A tryptophan projects from a helix at one side of this site, next to a methionine-bearing loop and an acidic patch. The target is an HNH domain-containing protein from a marine sediment metagenome, possibly just one domain of it, and the binder is a nanobody. Every structure and binding verdict here comes from computation, not experiment.

Target: MKQTPLRPVSKKQSKELAVRTSLKRELLDECDHTCMTCNNLRLDFRGLSLSHVIALGSGGKTTRENCLIECYPCHDEYEKHAERRPEWQKVKFNIE

Starting nanobody: EVQLVESGGGLVQAGGSLRLSCVASGITLSNRLMAWYRQPPGNERDWVATIIGKLIYYADSVKGRFTVSRDNAKNTLYLQMNSLEPEDTATYYCWDDLGDIWGQGTLVTVSS

In silico complex, binder last:
């Protein structure tokens, strides 16, 4: 049986979570709660996420230069298929 | 039904400024993802800027020189172009992402 300790979030994880929460709040307000990819066309019950263009595991950072607001259908699709992103995003975020 | 009409283009000397307008009908521009593109003579269309709510992204080639704004009362998107250079010569188009609607364009010619 796997024992999962009741532990506080690590100091590093807590700092990263705070950065994500703050950036998401700022961007949501600035974009008027609009999916930056489909303009809320595909918005579903899960709402809007903070998407990393370059994943954290691949060296991406939680910054305005690497993050955007997306609905979950867009997040799911373009995490797997970044080449299908709108042209303006591919140019702005250097995706190819 | 839905139309975007650009205006404000013309001939301007290098270093000059020009303000383009994009008037929308059939849609309300507030809170829509809109963009400016340009097509230099004989070349492919290039992305210039995108506005989403209050958030504005610019192509590197125009950042610091061009400013996008939106007047919701007039249902109009603006492109203020400063420090114009001959390579800014192009037909400028506004674009509505949701409807995939383009205007007919307005020609900007920058002479040296």
């Amino acid at each position: 049986m796997k024992q999962t300790p009741l532990r506080p979030v690590s100091k590093k994880q807590s700092k990263e979570l705070a950065v994500r929460t703050s950036l998401k709040r700022e961007l949501l307000d600035e974009c008027d709660h609009t999916c930056m990819t489909c303009n809320n066309l595909r918005l579903d019950f899960r709402g809007l996420s903070l998407s990393h263009v370059i994943a954290l595991g691949s060296g991406g950072k939680t910054t305005r230069e690497n993050c955007l607001i997306e609905c979950y259908p867009c997040h799911d699709e373009y995490e797997k298929h970044a080449e299908r992103r709108p042209e303006w995003q591919k140019v702005k975020f250097n995706i190819e | 039904e839905v139309q975007l009409v650009e205006s404000g283009g013309g001939l301007v000397q290098a270093g000059g400024s020009l303000r383009l307008s994009c008037v929308a009908s059939g849609i309300t521009l507030s809170n829509r993802l809109m963009a400016w593109y340009r097509q230099p003579p004989g070349n492919e269309r290039d992305w210039v800027a995108t506005i989403i709510g209050k958030l504005i992204y610019y192509a590197d080639s125009v950042k610091g020189r061009f400013t996008v704004s939106r007047d919701n009362a007039k249902n109009t998107l603006y492109l203020q172009m400063n420090s114009l250079e001959p390579e800014d010569t192009a037909t400028y188009y506004c674009w509505d992402d949701l409807g995939d609607i383009w205007g007919q364009g307005t020609l900007v010619t920058v002479s040296s």

Numbering is sequential along each chain, not by an antibody scheme. Initially the binder's framework Trp47 and CDR2 residues Thr50, Ile52 and Tyr57 gather around target Trp88, while its Lys54 and Leu55 meet the stretch around target Glu30. Each candidate is built from, and compared with, the best design so far, the incumbent.

After p.Asn31Arg in CDR1 and p.Lys54Asn in CDR2, predicted affinity is higher, and both are kept. Binder Asn31 only grazed the target, whereas arginine reaches target Asp32 for a salt bridge. Asn54 gives up lysine's salt bridges to target Asp29 and Asp32 but retains the backbone hydrogen bond to Glu30. Neither substitution can be credited alone.

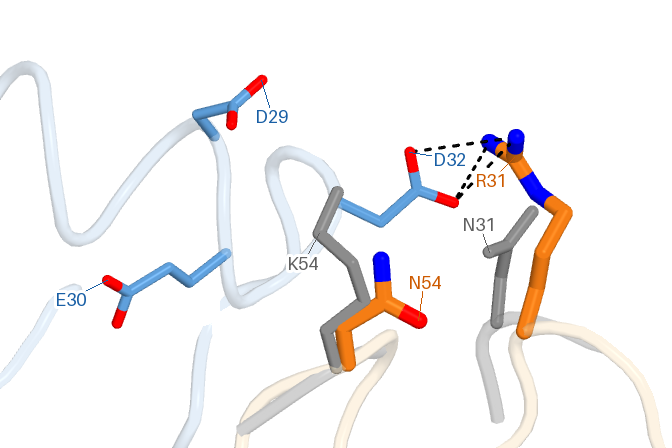
The p.Lys54Asn and p.Asn31Arg substitutions near target Asp29, Glu30 and Asp32, with old side chains gray, new ones orange and target residues blue. Throughout, dashed lines are the polar contacts of just the one model drawn; some don't hold up in repeat predictions, and the text doesn't count them.

Relative to the incumbent, p.Leu33Ile in CDR1 makes the modelled interaction much stronger, and it is carried forward. Leucine had been left skimming target Met36 and Asn39. Isoleucine lies against both and Thr34, and its backbone hydrogen-bonds to Asn39. Its branch close to the main chain probably seats CDR1 better: binder Arg31 loses its salt bridge but gains a backbone bond to Asn39, and binder Leu98 settles against target Asn39 and Leu41.

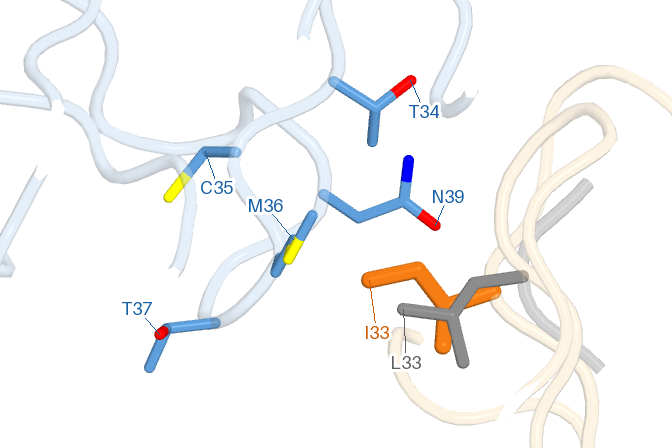
The p.Leu33Ile substitution beside target Thr34, Met36 and Asn39.

Swapping in p.Ile52Val and p.Asn54Arg is expected to leave an equally good binder, so the incumbent stays. The shorter valine still touches target Cys31, Thr34 and Met36 but misses Trp88, while arginine adds a salt bridge to target Asp29. The effects may cancel, or both may be small.

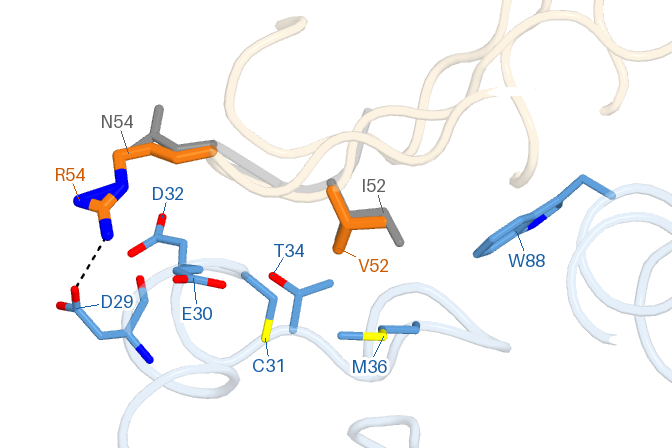
The p.Ile52Val and p.Asn54Arg substitutions with target Asp29, Glu30, Met36 and Trp88.

Applied to this binder, p.Tyr57Phe yields equivalent predicted binding and is not retained. The ring still meets target Met36, Trp88 and Lys92, losing only Phe93, so the hydroxyl appears dispensable.

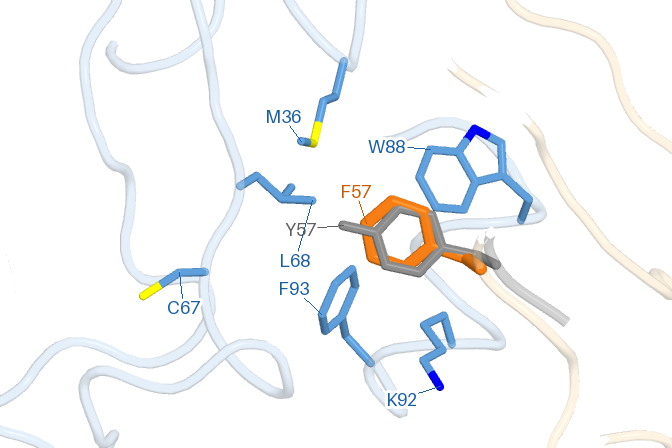
The p.Tyr57Phe substitution among target Met36, Trp88, Lys92 and Phe93.

With p.Thr50Trp and p.Asn54His, computed affinity worsens sharply, and both are discarded. Trp50 touches target Trp88 as threonine did, and His54 keeps the backbone bond to Glu30, yet binder Arg31 and Ile33 lose their bonds to target Asn39. I suspect the bulky indole displaces CDR1, though it is not tested alone.

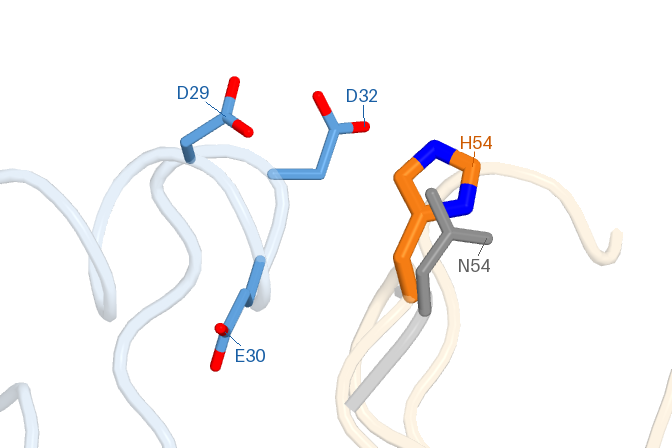
The p.Asn54His substitution near target Asp29, Glu30 and Asp32.

After p.Ile52Val alone, predicted affinity is about the same, and the incumbent stands. Valine holds target Cys31 and Thr34 but here reaches neither Met36 nor Trp88. The extra methyl of isoleucine seems to matter little.

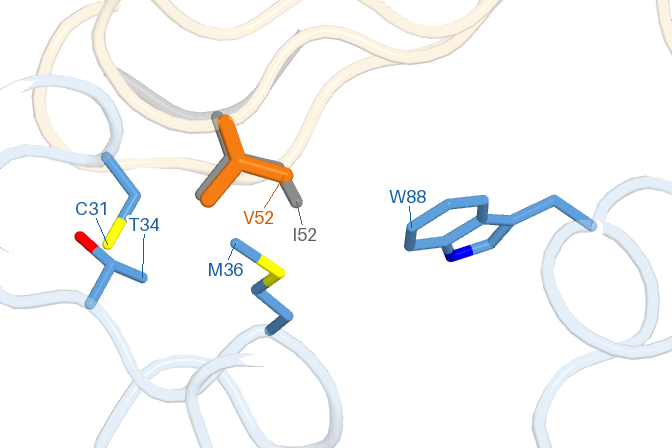
The p.Ile52Val substitution facing target Cys31, Thr34, Met36 and Trp88.

Relative to the incumbent, p.Ile52Val with p.Asn54Lys makes the modelled interaction neither stronger nor weaker, and the pair is set aside. Valine again misses target Trp88, and lysine forms a salt bridge to target Asp32. That brings no evident gain, perhaps because water competes well for such charges.

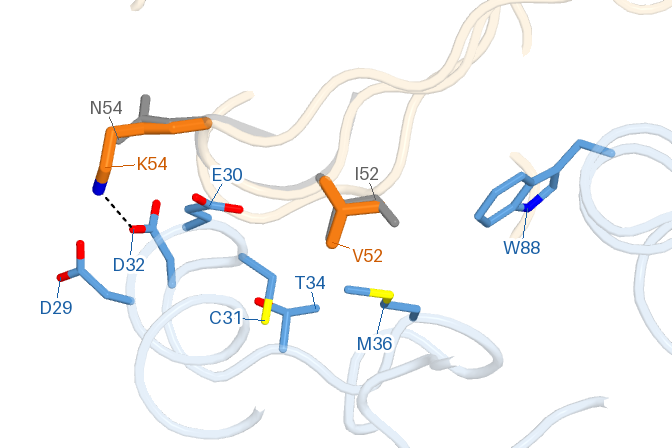
The p.Ile52Val and p.Asn54Lys substitutions with target Glu30, Asp32, Met36 and Trp88.

Swapping in p.Ile52Val, p.Asn54Arg and p.Asp97Arg gives a stronger predicted binder, which becomes the incumbent. Val52 drops target Trp88 and Arg54 pairs with target Asp29, as before. In CDR3, Asp97 had no persistent partner, but arginine hydrogen-bonds to the backbone of target Thr37. Since the first two substitutions together were neutral, the gain points to Arg97, whose long hydrogen-bond donor suits a main-chain carbonyl.

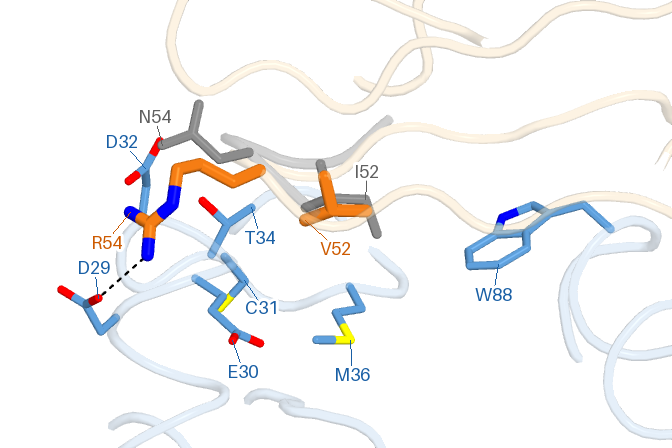
The p.Ile52Val and p.Asn54Arg substitutions near target Asp29, Glu30, Cys31 and Met36.

The set p.Arg31Asn, p.Arg54Lys and p.Leu98Ala yields a binder computed to match the incumbent, and is not adopted. Asn31 lets go of target Asp32 but keeps its backbone bond to Asn39, Lys54 reproduces arginine's contacts, and Ala98 retains target Asn39 while losing Leu41. The lost side-chain contacts look peripheral.

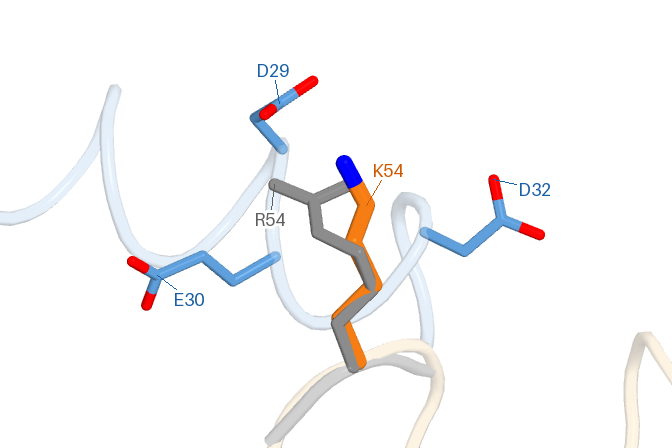
The p.Arg54Lys substitution beside target Asp29, Glu30 and Asp32.

With p.Tyr57Leu and p.Tyr58Phe in CDR2, predicted affinity is maintained, and the incumbent is unchanged. Leucine covers target Trp88 as tyrosine did and also meets Lys92, so an aromatic ring seems unnecessary there. Position 58, previously a glancing contact, bonds to target Lys92 through its backbone.

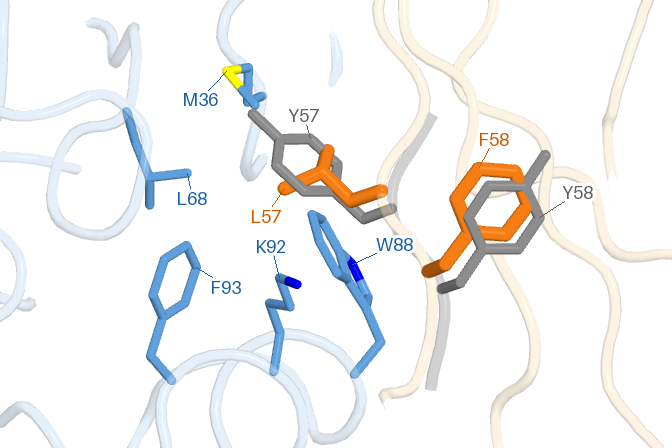
The p.Tyr57Leu and p.Tyr58Phe substitutions near target Trp88 and Lys92.

After p.Arg32Lys, p.Leu55Tyr and p.Tyr58Asp, predicted affinity is far lower, and all are dropped. Binder positions 32 and 58 remain marginal contacts. Leu55 had nestled among target Leu27, Glu30, Cys31 and Met36; tyrosine hydrogen-bonds to Glu30 but abandons Leu27 and Cys31. The binder also shifts, its framework picking up target Glu87 as Ile33 loses target Thr34. A poorly fitting ring is a plausible but unproven cause.

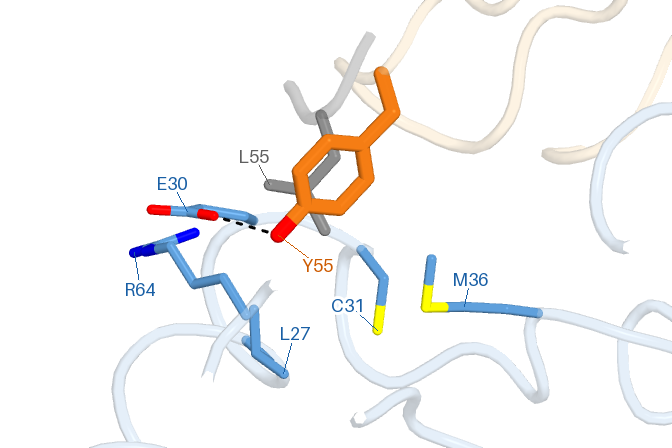
The p.Leu55Tyr substitution among target Leu27, Glu30, Cys31 and Met36.

Relative to the incumbent, p.Arg32Glu in CDR1 weakens the modelled interaction and is rejected. Both side chains merely brush target Asn39, so the contacts do not explain this. Reversing a charge near a site with an acidic patch may be unfavorable at longer range.

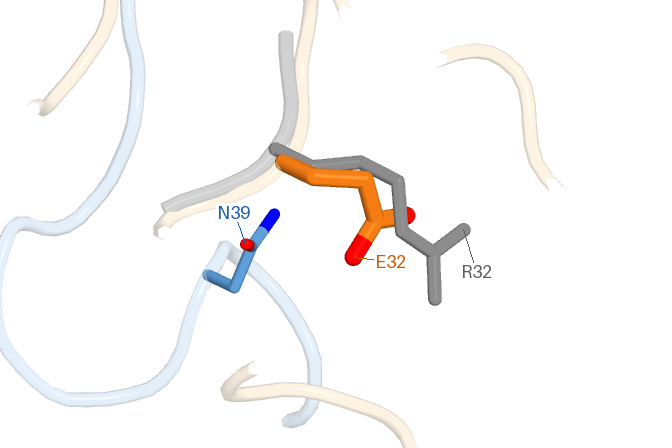
The p.Arg32Glu substitution near target Asn39.

Swapping in p.Ile33Arg and p.Arg54Gln is expected to leave a much weaker binder, and neither is kept. The complex can no longer be placed reliably, so new contacts cannot be read. Position 54 has accepted a neutral amide before, which casts suspicion on a long, charged residue where isoleucine fitted against target Thr34 and Met36.

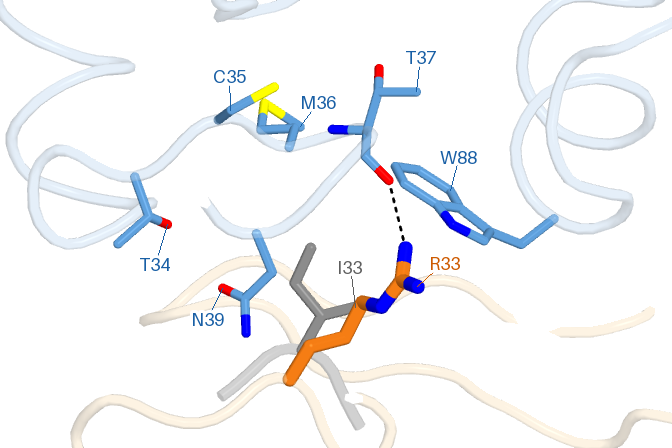
The p.Ile33Arg substitution with target Thr34, Met36 and Asn39.

Together, p.Arg31Val and p.Val52Ile yield equivalent predicted binding, leaving the incumbent in place. Val31 loses target Asp32 but preserves the backbone bond to Asn39, and Ile52 regains target Trp88. Again the main chain looks like the useful part of binder position 31.

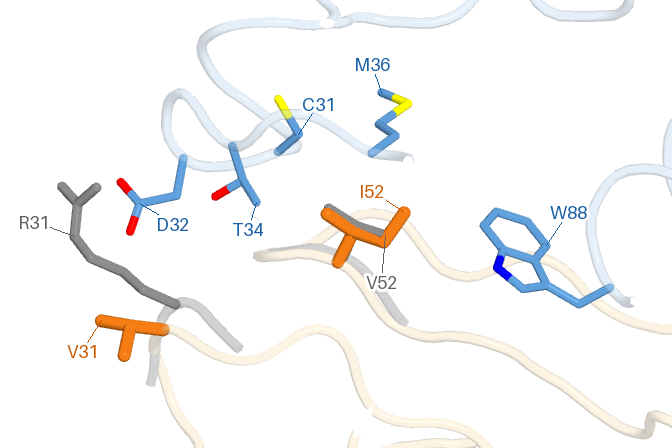
The p.Val52Ile and p.Arg31Val substitutions near target Cys31, Asp32, Met36 and Trp88.

With p.Val52Ile and p.Arg54Lys, computed affinity holds level, and the pair is passed over. Isoleucine recovers target Trp88, and lysine keeps the salt bridge to Asp29 and the contacts with Glu30. Both exchanges conserve the local chemistry.

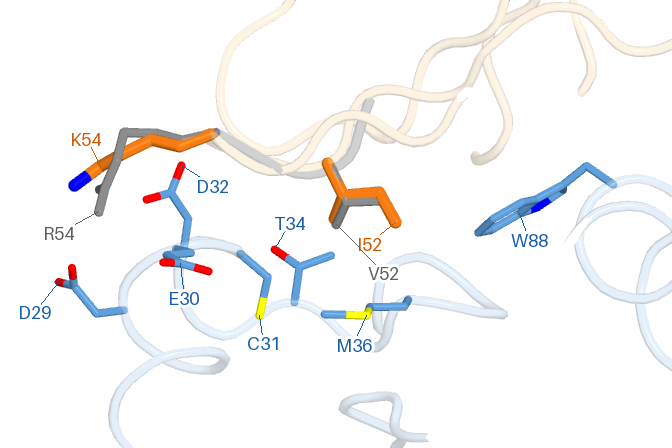
The p.Val52Ile and p.Arg54Lys substitutions with target Asp29, Glu30 and Trp88.

After p.Val52Ile and p.Leu98Tyr, predicted affinity is essentially the same, and the incumbent remains. Ile52 again touches target Trp88, while tyrosine meets target Asn39 and Leu41 just as leucine did. This part of CDR3 appears tolerant of size.

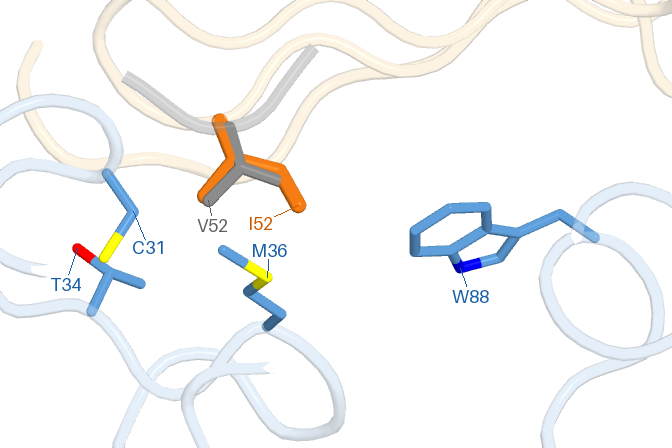
The p.Val52Ile substitution beside target Cys31, Thr34, Met36 and Trp88.

Relative to the incumbent, p.Ile33Val, p.Arg54Trp and p.Leu55Ala make the modelled interaction weaker, and they are not kept. Val33 no longer reaches target Thr34, Trp54 forfeits the salt bridge to Asp29, and Ala55 loses target Leu27, Cys31 and Met36. Thinner hydrophobic packing is a likely reason, but the three effects cannot be separated.

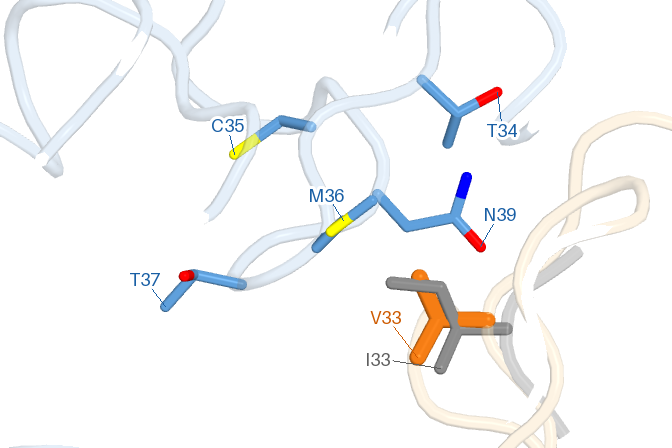
The p.Ile33Val substitution facing target Thr34, Met36 and Asn39.

The best design overall carries p.Asn31Arg, p.Leu33Ile, p.Ile52Val, p.Lys54Arg and p.Asp97Arg. It is predicted to bind far better than the starting nanobody, with a confidently modelled interface.

Final nanobody: EVQLVESGGGLVQAGGSLRLSCVASGITLSRRIMAWYRQPPGNERDWVATIVGRLIYYADSVKGRFTVSRDNAKNTLYLQMNSLEPEDTATYYCWDRLGDIWGQGTLVTVSS

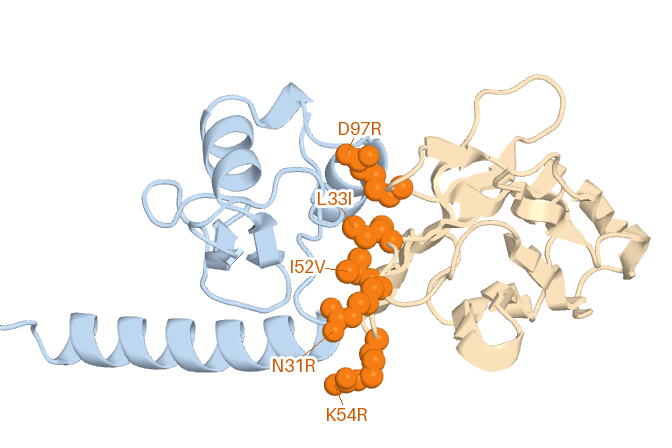
The whole final complex, with the target pale blue, the binder pale orange and side chains that differ from the start as orange spheres.

For this target, the predictions favor closely fitted aliphatic side chains around its Met36. The clearest preference is isoleucine at binder position 33, with the backbones of positions 31 and 33 bonded to target Asn39. Valine or isoleucine serves at 52, and leucine is the best-supported choice at 55. Target Trp88 is covered by binder Trp47, a small Thr50 and a hydrophobic residue at 57, which need not be aromatic. Arginine is favored at 97, reaching the backbone of target Thr37. Binder positions 31, 54 and 98 accept varied side chains, and extra salt bridges from 54 bring no clear predicted benefit. The predictions disfavor glutamate at binder position 32 and, less certainly because these came with other substitutions, tryptophan at 50, arginine or valine at 33, and tyrosine or alanine at 55.